# Shaping a minibinder against immunity protein 50

The target is immunity protein 50 of a polymorphic toxin system from Saccharothrix, or possibly one domain of it.

Target sequence: MMNAHLNIYFEYLRRASWSMTRVVVENDGDNVSLSVEATSPGEGLVLRLRFSGVTGLRLQQSEGFSLDLQIIDMTSDGWEGLRYKVTDPEHDILAFWCEDVQVDTL

Starting binder, 85 residues: MEEPLDLKLLPFIVSLELDFKDTEGKPIIVFVIVRLPKDVSEEEFEKAVEIAKELLGVSSEVVVSRVEYKDDDERLRLSYTVKPN

In silico complex, binder last:
Amino acid sequence: MMNAHLNIYFEYLRRASWSMTRVVVENDGDNVSLSVEATSPGEGLVLRLRFSGVTGLRLQQSEGFSLDLQIIDMTSDGWEGLRYKVTDPEHDILAFWCEDVQVDTL
Amino acid sequence: MEEPLDLKLLPFIVSLELDFKDTEGKPIIVFVIVRLPKDVSEEEFEKAVEIAKELLGVSSEVVVSRVEYKDDDERLRLSYTVKPN
Repeated sequence: MMNAHLNIYFEYLRRASWSMTRVVVENDGDNVSLSVEATSPGEGLVLRLRFSGVTGLRLQQSEGFSLDLQIIDMTSDGWEGLRYKVTDPEHDILAFWCEDVQVDTL
Repeated sequence: MEEPLDLKLLPFIVSLELDFKDTEGKPIIVFVIVRLPKDVSEEEFEKAVEIAKELLGVSSEVVVSRVEYKDDDERLRLSYTVKPN
């Protein structure tokens, strides 16, 4: 099944430039989740990406915080829990693997 | 950080939050909030501070504070400014 949330994310990126405002990583003992919130000038909403089953998380300092995450579906290899590879090619703020991604607005 | 952060290997860290504040004509302000259990040891607390500093940079602009909440959590807050180009 194609992830409709990825299509929504890419459409938002195509229509506006978004700046990250908040990144939250949480560990409930069994599952690591990560969320990213972003805003854009002239937009009346907050874009939020939510990732679950996060592993291999790398966080780094950057001088730029634009939201431009590359999300690649890696399911073809059948690795458990490693469905999506998420990277930040321009600023290298975030890199990780996850089981699922969801997109909504606030 | 040179190695991936594996929070399952650091069970005393409950959550980590990065807030980015971009102000017109001013540097971007970033701060880190690390949530720790109230009963965290001093060694675990010091490790959390070092991890947060390493992840988000080390500079004289880093401010470390320890904030207790009514719940069983303590929070470590670090803030720094991202230098303008």

The target's site includes a strand running from Met20 to Asn27 and a strand-and-loop stretch from Gly56 to Phe65. The binder's first strand pairs with the former through backbone hydrogen bonds, while its N-terminal loop and first helix help cover the latter.

All structures and binding outcomes here are computed rather than measured. Each candidate makes one swap in the best binder so far, called the baseline.

## 1. p.Leu55Ile

Leu55, in the binder's first helix, rests against target Leu59. Swap in isoleucine and the design ends up a stronger predicted binder, becoming the baseline.

Ile55 keeps that contact and adds a backbone hydrogen bond with target Gln61. Elsewhere, binder Met1 and Phe20 gain target Gln60 and Ile93, respectively, while binder Ile28 and Tyr80 leave target Phe65 and Gln61. Branching nearer the backbone may seat the helix better.

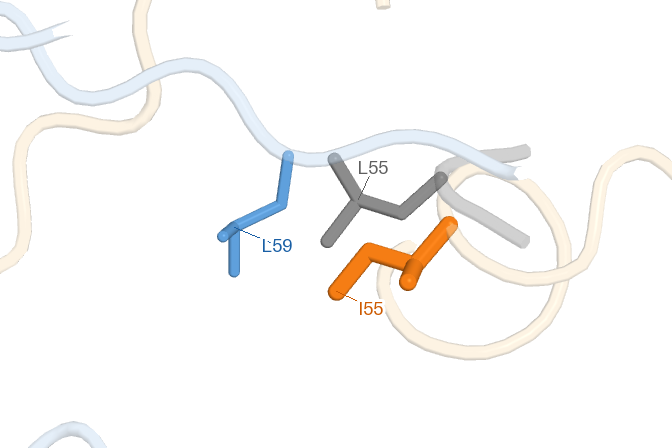
Binder p.Leu55Ile beside target Leu59, with the old side chain gray, the new one orange and the target blue. Throughout, dashed lines are the polar contacts of just the one model drawn; the description keeps to bonds found in a majority of the models.

## 2. p.Ile55Met

Binder Ile55 touches target Leu59 and bonds with Gln61. From what the model says, methionine here likely diminishes binding greatly.

No reliable pose emerges. Considering all three residues at this position, a compact, β-branched side chain may fit better than a long, flexible one.

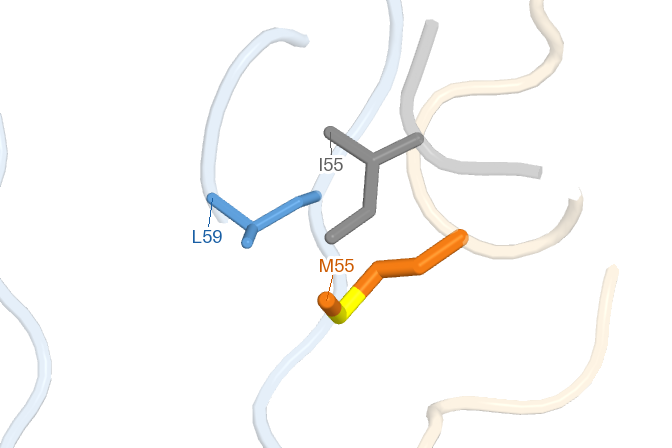
Binder p.Ile55Met beside target Leu59.

## 3. p.Pro4Gln

Pro4, in the binder's N-terminal loop, lies against target Gly56. Glutamine here is predicted to disfavor complex formation.

Gln4 touches both Gly56 and Arg58 on the target, but binder Met1 loses its hydrogen bond to target Gln60. Proline's rigidity may be worth more than the added contact.

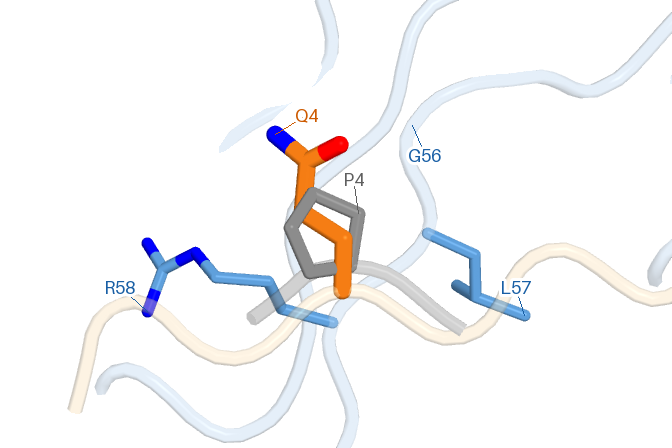
Binder p.Pro4Gln with target Gly56, Leu57 and Arg58.

## 4. p.Leu16Arg

Here arginine replaces binder Leu16, a first-strand residue whose backbone pairs with target Val25. Predicted binding is sharply diminished.

The model cannot place this candidate with confidence. A long, charged side chain is plausibly hard to bury where the strands meet.

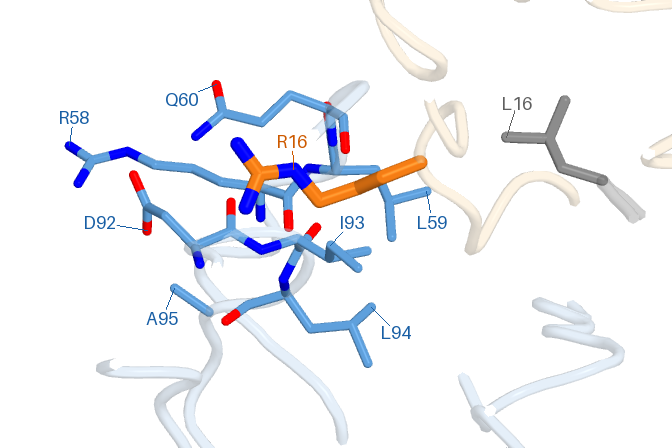
Binder p.Leu16Arg, laid onto the baseline pose, near target residues including Leu59, Ile93 and Leu94.

## 5. p.Phe20Leu

Phe20, in the binder's first strand, contacts target Met20 through Val23 and Ile93. The leucine variant, modelled in complex with the target, is seemingly a stronger binder and becomes the baseline.

Leu20 gives up target Val23 and Ile93 but keeps the rest, including a backbone bond with Thr21. Binder Pro27 now meets target Gln61, and binder Ile28 hydrogen-bonds to target Gln61 and Ser62. The smaller side chain may let this neighboring loop settle against the target.

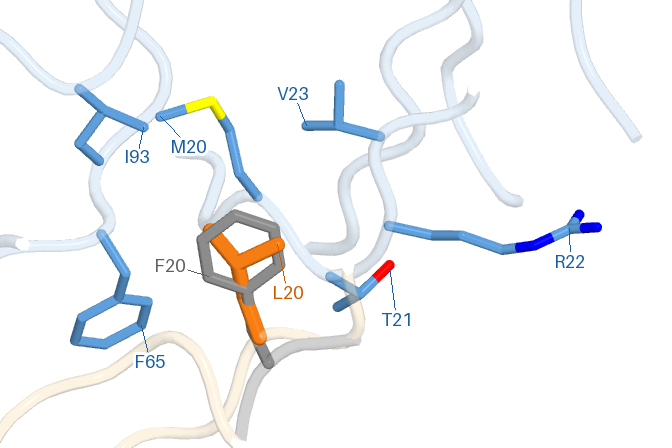
Binder p.Phe20Leu with target Met20 through Val23, Phe65 and Ile93.

## 6. p.Leu7Asp

Binder Leu7, in the N-terminal loop, nestles against target Val25, Asn27 and Val32, its backbone bonding to Asn27. Relative to the baseline, the aspartate candidate is expected to bind far worse.

There is no dependable pose to inspect, but burying a charge against two valines is probably costly.

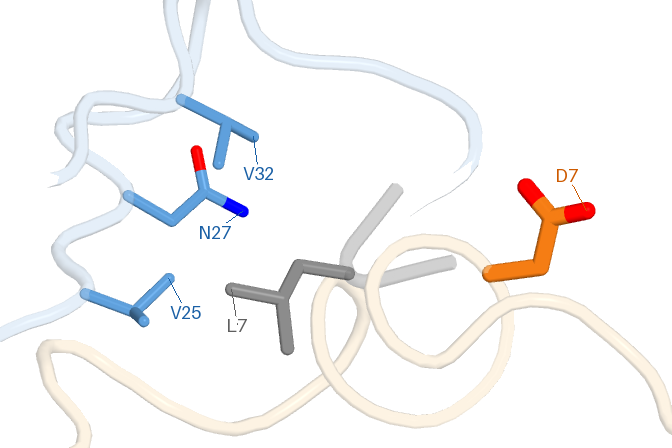
Binder p.Leu7Asp, laid onto the baseline pose, with target Val25, Asn27 and Val32.

## 7. p.Ile28Val

Binder loop residue Ile28 covers target Ser62 through Phe65 and Ile93, and hydrogen-bonds to Gln61 and Ser62. Swap in valine and the binder ends up weaker in the prediction.

Val28 only grazes target Gln61 and Phe65, while binder Leu20 picks up Phe65. Isoleucine's extra carbon may supply the packing that holds the loop's hydrogen bonds in place.

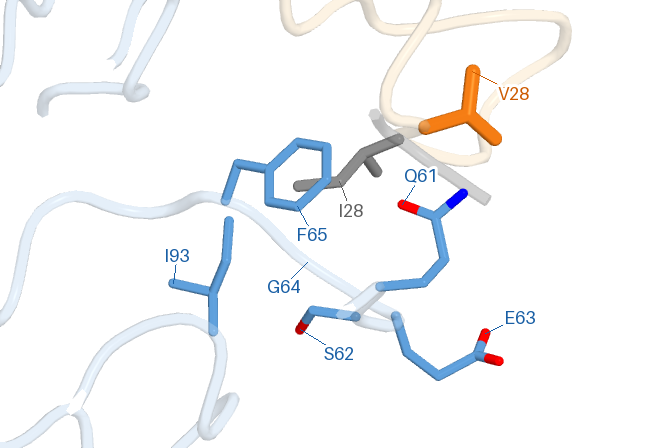
Binder p.Ile28Val with target Gln61 through Phe65 and Ile93.

## 8. p.Glu2Pro

Near the binder's N-terminus, the Glu2 backbone hydrogen-bonds to target Arg58. According to the model, proline here likely diminishes binding severely.

Pro2 makes no lasting contact. Binder Met1 loses its bonds to target Arg58 and Gln60, and binder Pro4 leaves target Gly56. Proline restricts the backbone and lacks an amide hydrogen, either of which could dislodge this segment.

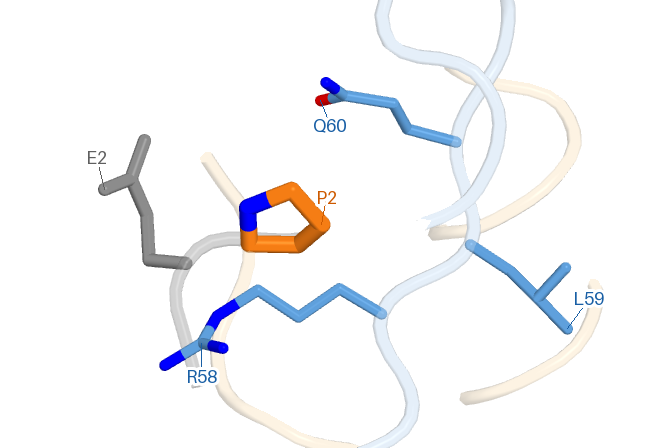
Binder p.Glu2Pro with target Arg58, Leu59 and Gln60.

## 9. p.Ile29Gln

Binder loop residue Ile29 leans on target Gln61 and bonds to it through the backbone. As modelled, glutamine here likely disfavors complex formation strongly.

Gln29 has no stable hold on the target, and binder Leu18 loses its packing with target Val23 and Leu59. Despite new contacts elsewhere, the polar side chain may unsettle both loop and strand.

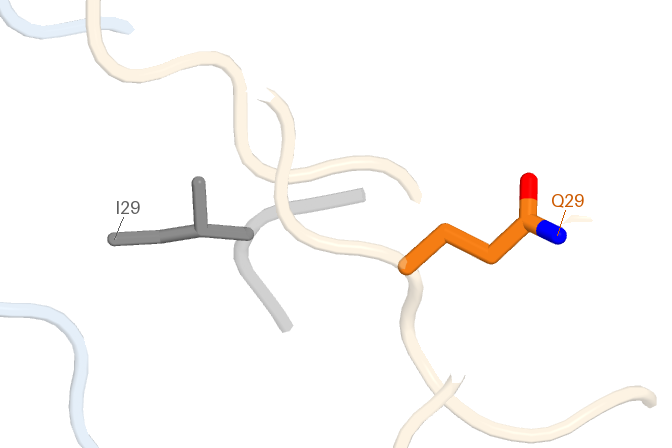
Binder p.Ile29Gln, with the baseline laid onto the new pose and no target residue near enough to draw.

## 10. p.Pro27Asn

Here asparagine replaces binder Pro27, a loop residue resting on target Gln61. Modelled binding is diminished.

Asn27 merely brushes target Ser62, and binder Ile28 loses its bond with target Ser62 and its contact with Ile93. Proline probably shapes the loop for its neighbor.

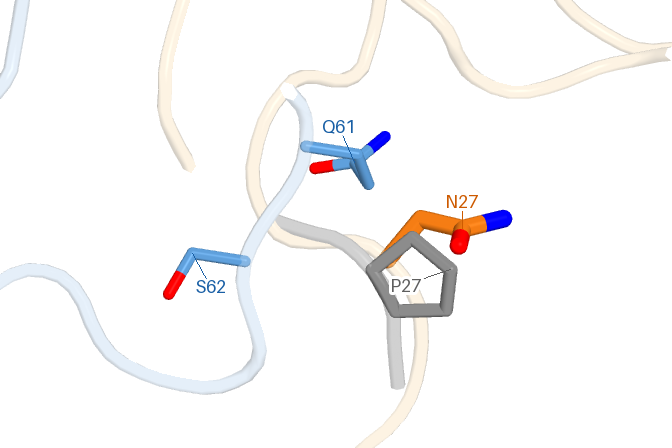
Binder p.Pro27Asn with target Gln61 and Ser62.

## 11. p.Lys21Gly

Lys21, just past the binder's first strand, has no consistent target contact. Modelled in the complex, the glycine variant is seemingly a much weaker binder.

Gly21 skims target Phe65. Binder Leu20 and Pro27 trade target Arg22 and Gln61, respectively, for Phe65, which binder Asp22 loses. Glycine's flexibility may let the loop rearrange.

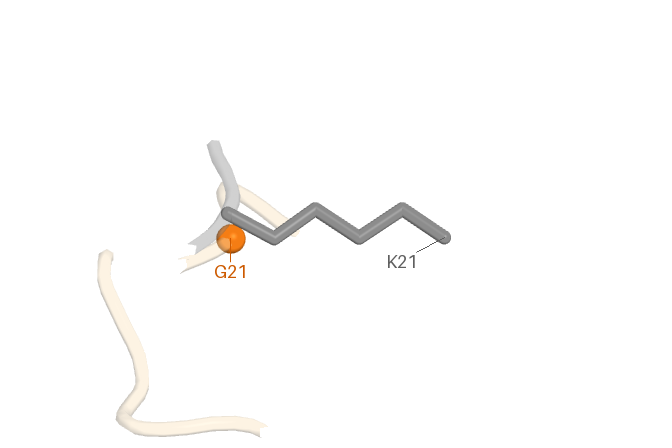
Binder p.Lys21Gly, with no target residue near enough to draw.

## 12. p.Leu7Met

Binder Leu7 again offers its contacts with target Val25, Asn27 and Val32 for comparison. Relative to the baseline, the methionine candidate is predicted to bind worse.

Met7 retains both valines and the backbone bond but stops packing against target Asn27. Binder Ile28 also loses its bond with target Ser62 and its contact with Ile93. Hydrophobicity apparently preserves part of the fit, but shape seems to matter too.

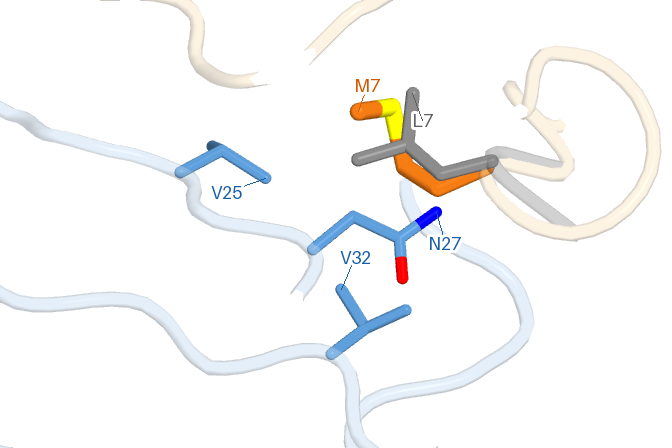
Binder p.Leu7Met with target Val25, Asn27 and Val32.

## 13. p.Leu7Gln

The same binder leucine sits against target Val25, Asn27 and Val32. Swap in glutamine and predicted binding ends up far weaker.

Gln7 keeps no persistent contact, and binder Met1 loses its bond to target Gln60. Alongside aspartate and methionine, this suggests that the patch disfavors polar side chains, charged or not.

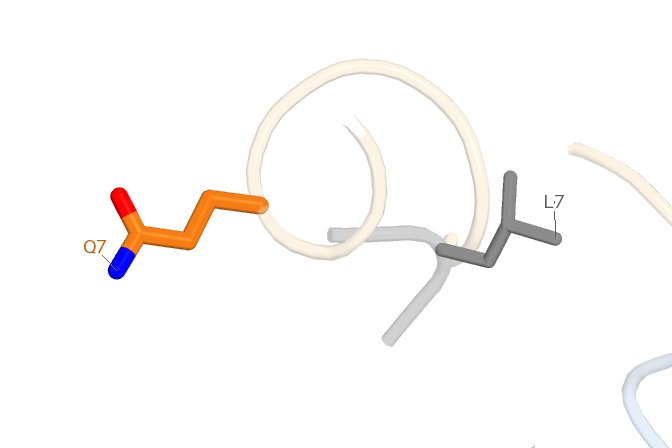
Binder p.Leu7Gln, with the baseline laid onto the new pose and no target residue within drawing range.

## 14. p.Asp6Asn

Asp6, in the binder's N-terminal loop, has no regular target partner. From what the model says, asparagine here likely diminishes binding greatly.

No trustworthy pose results, and the contacts do not explain why. The negative charge may help organize the binder's own loop.

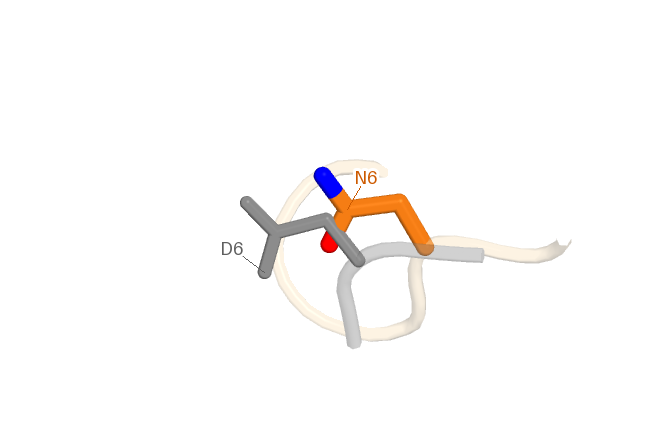
Binder p.Asp6Asn, with no target residue close enough to show.

## 15. p.Pro4Ala

In the current baseline, binder Pro4 touches target Gly56 and Arg58. Alanine here is predicted to disfavor complex formation strongly.

Ala4 retains only Gly56, while binder Met1 and Glu2 lose bonds to target Gln60 and Arg58, respectively. As with glutamine, removing the ring may loosen the N-terminus.

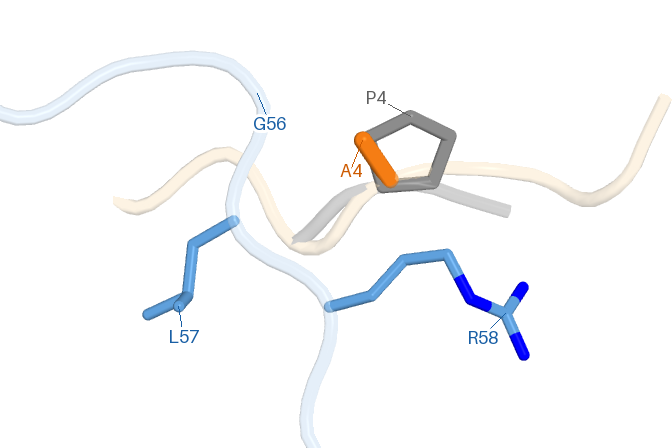
Binder p.Pro4Ala with target Gly56, Leu57 and Arg58.

## 16. p.Lys26Arg

Here arginine replaces binder Lys26, a loop residue in faint contact with target Ser62 and Glu63. Computed binding is greatly diminished.

Arg26 finds no steady partner, binder Met1 loses its bond to target Arg58, and the binder's first strand loses some packing against target Arg22 and Val23. The charge is unchanged, and the local contacts do not explain so large an effect.

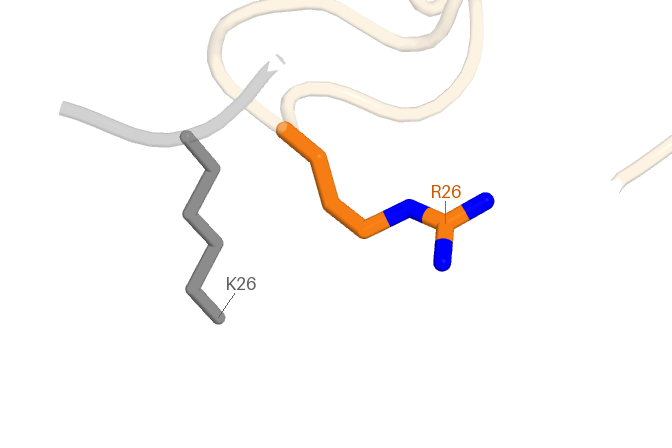
Binder p.Lys26Arg, with the baseline laid onto the new pose and no target residue close enough to show.

## What the target wants from a binder

The best design carries p.Phe20Leu/p.Leu55Ile and is predicted to bind far better than the start, with a confidently modelled interface.

Final sequence: MEEPLDLKLLPFIVSLELDLKDTEGKPIIVFVIVRLPKDVSEEEFEKAVEIAKEILGVSSEVVVSRVEYKDDDERLRLSYTVKPN

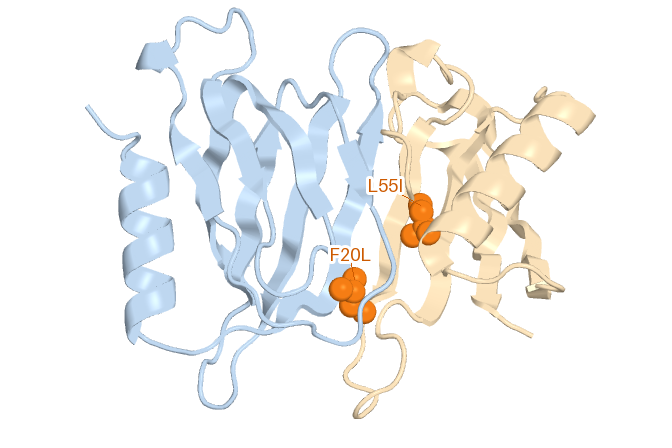
The final complex, with the target pale blue, the binder pale orange and binder Leu20 and Ile55 as orange spheres.

The predictions favor a binder strand, Val14 to Leu20, paired with target Thr21 to Asn27, with binder Glu17 forming a salt bridge to target Arg22. They prefer hydrophobic side chains of particular shapes: binder Leu7 against the target's valines, leucine over phenylalanine at binder position 20, and isoleucines at binder positions 28, 29 and 55 around target Leu59 to Phe65. Binder Pro4 and Pro27 appear to position loops for backbone hydrogen bonding.

In the binder, the predictions argue against polar or charged replacements at positions 7, 16 and 29, methionine at 7 or 55, valine at 28 and proline at 2. They also favor keeping binder Asp6, Lys21 and Lys26, since a residue with little target contact is not necessarily free to change.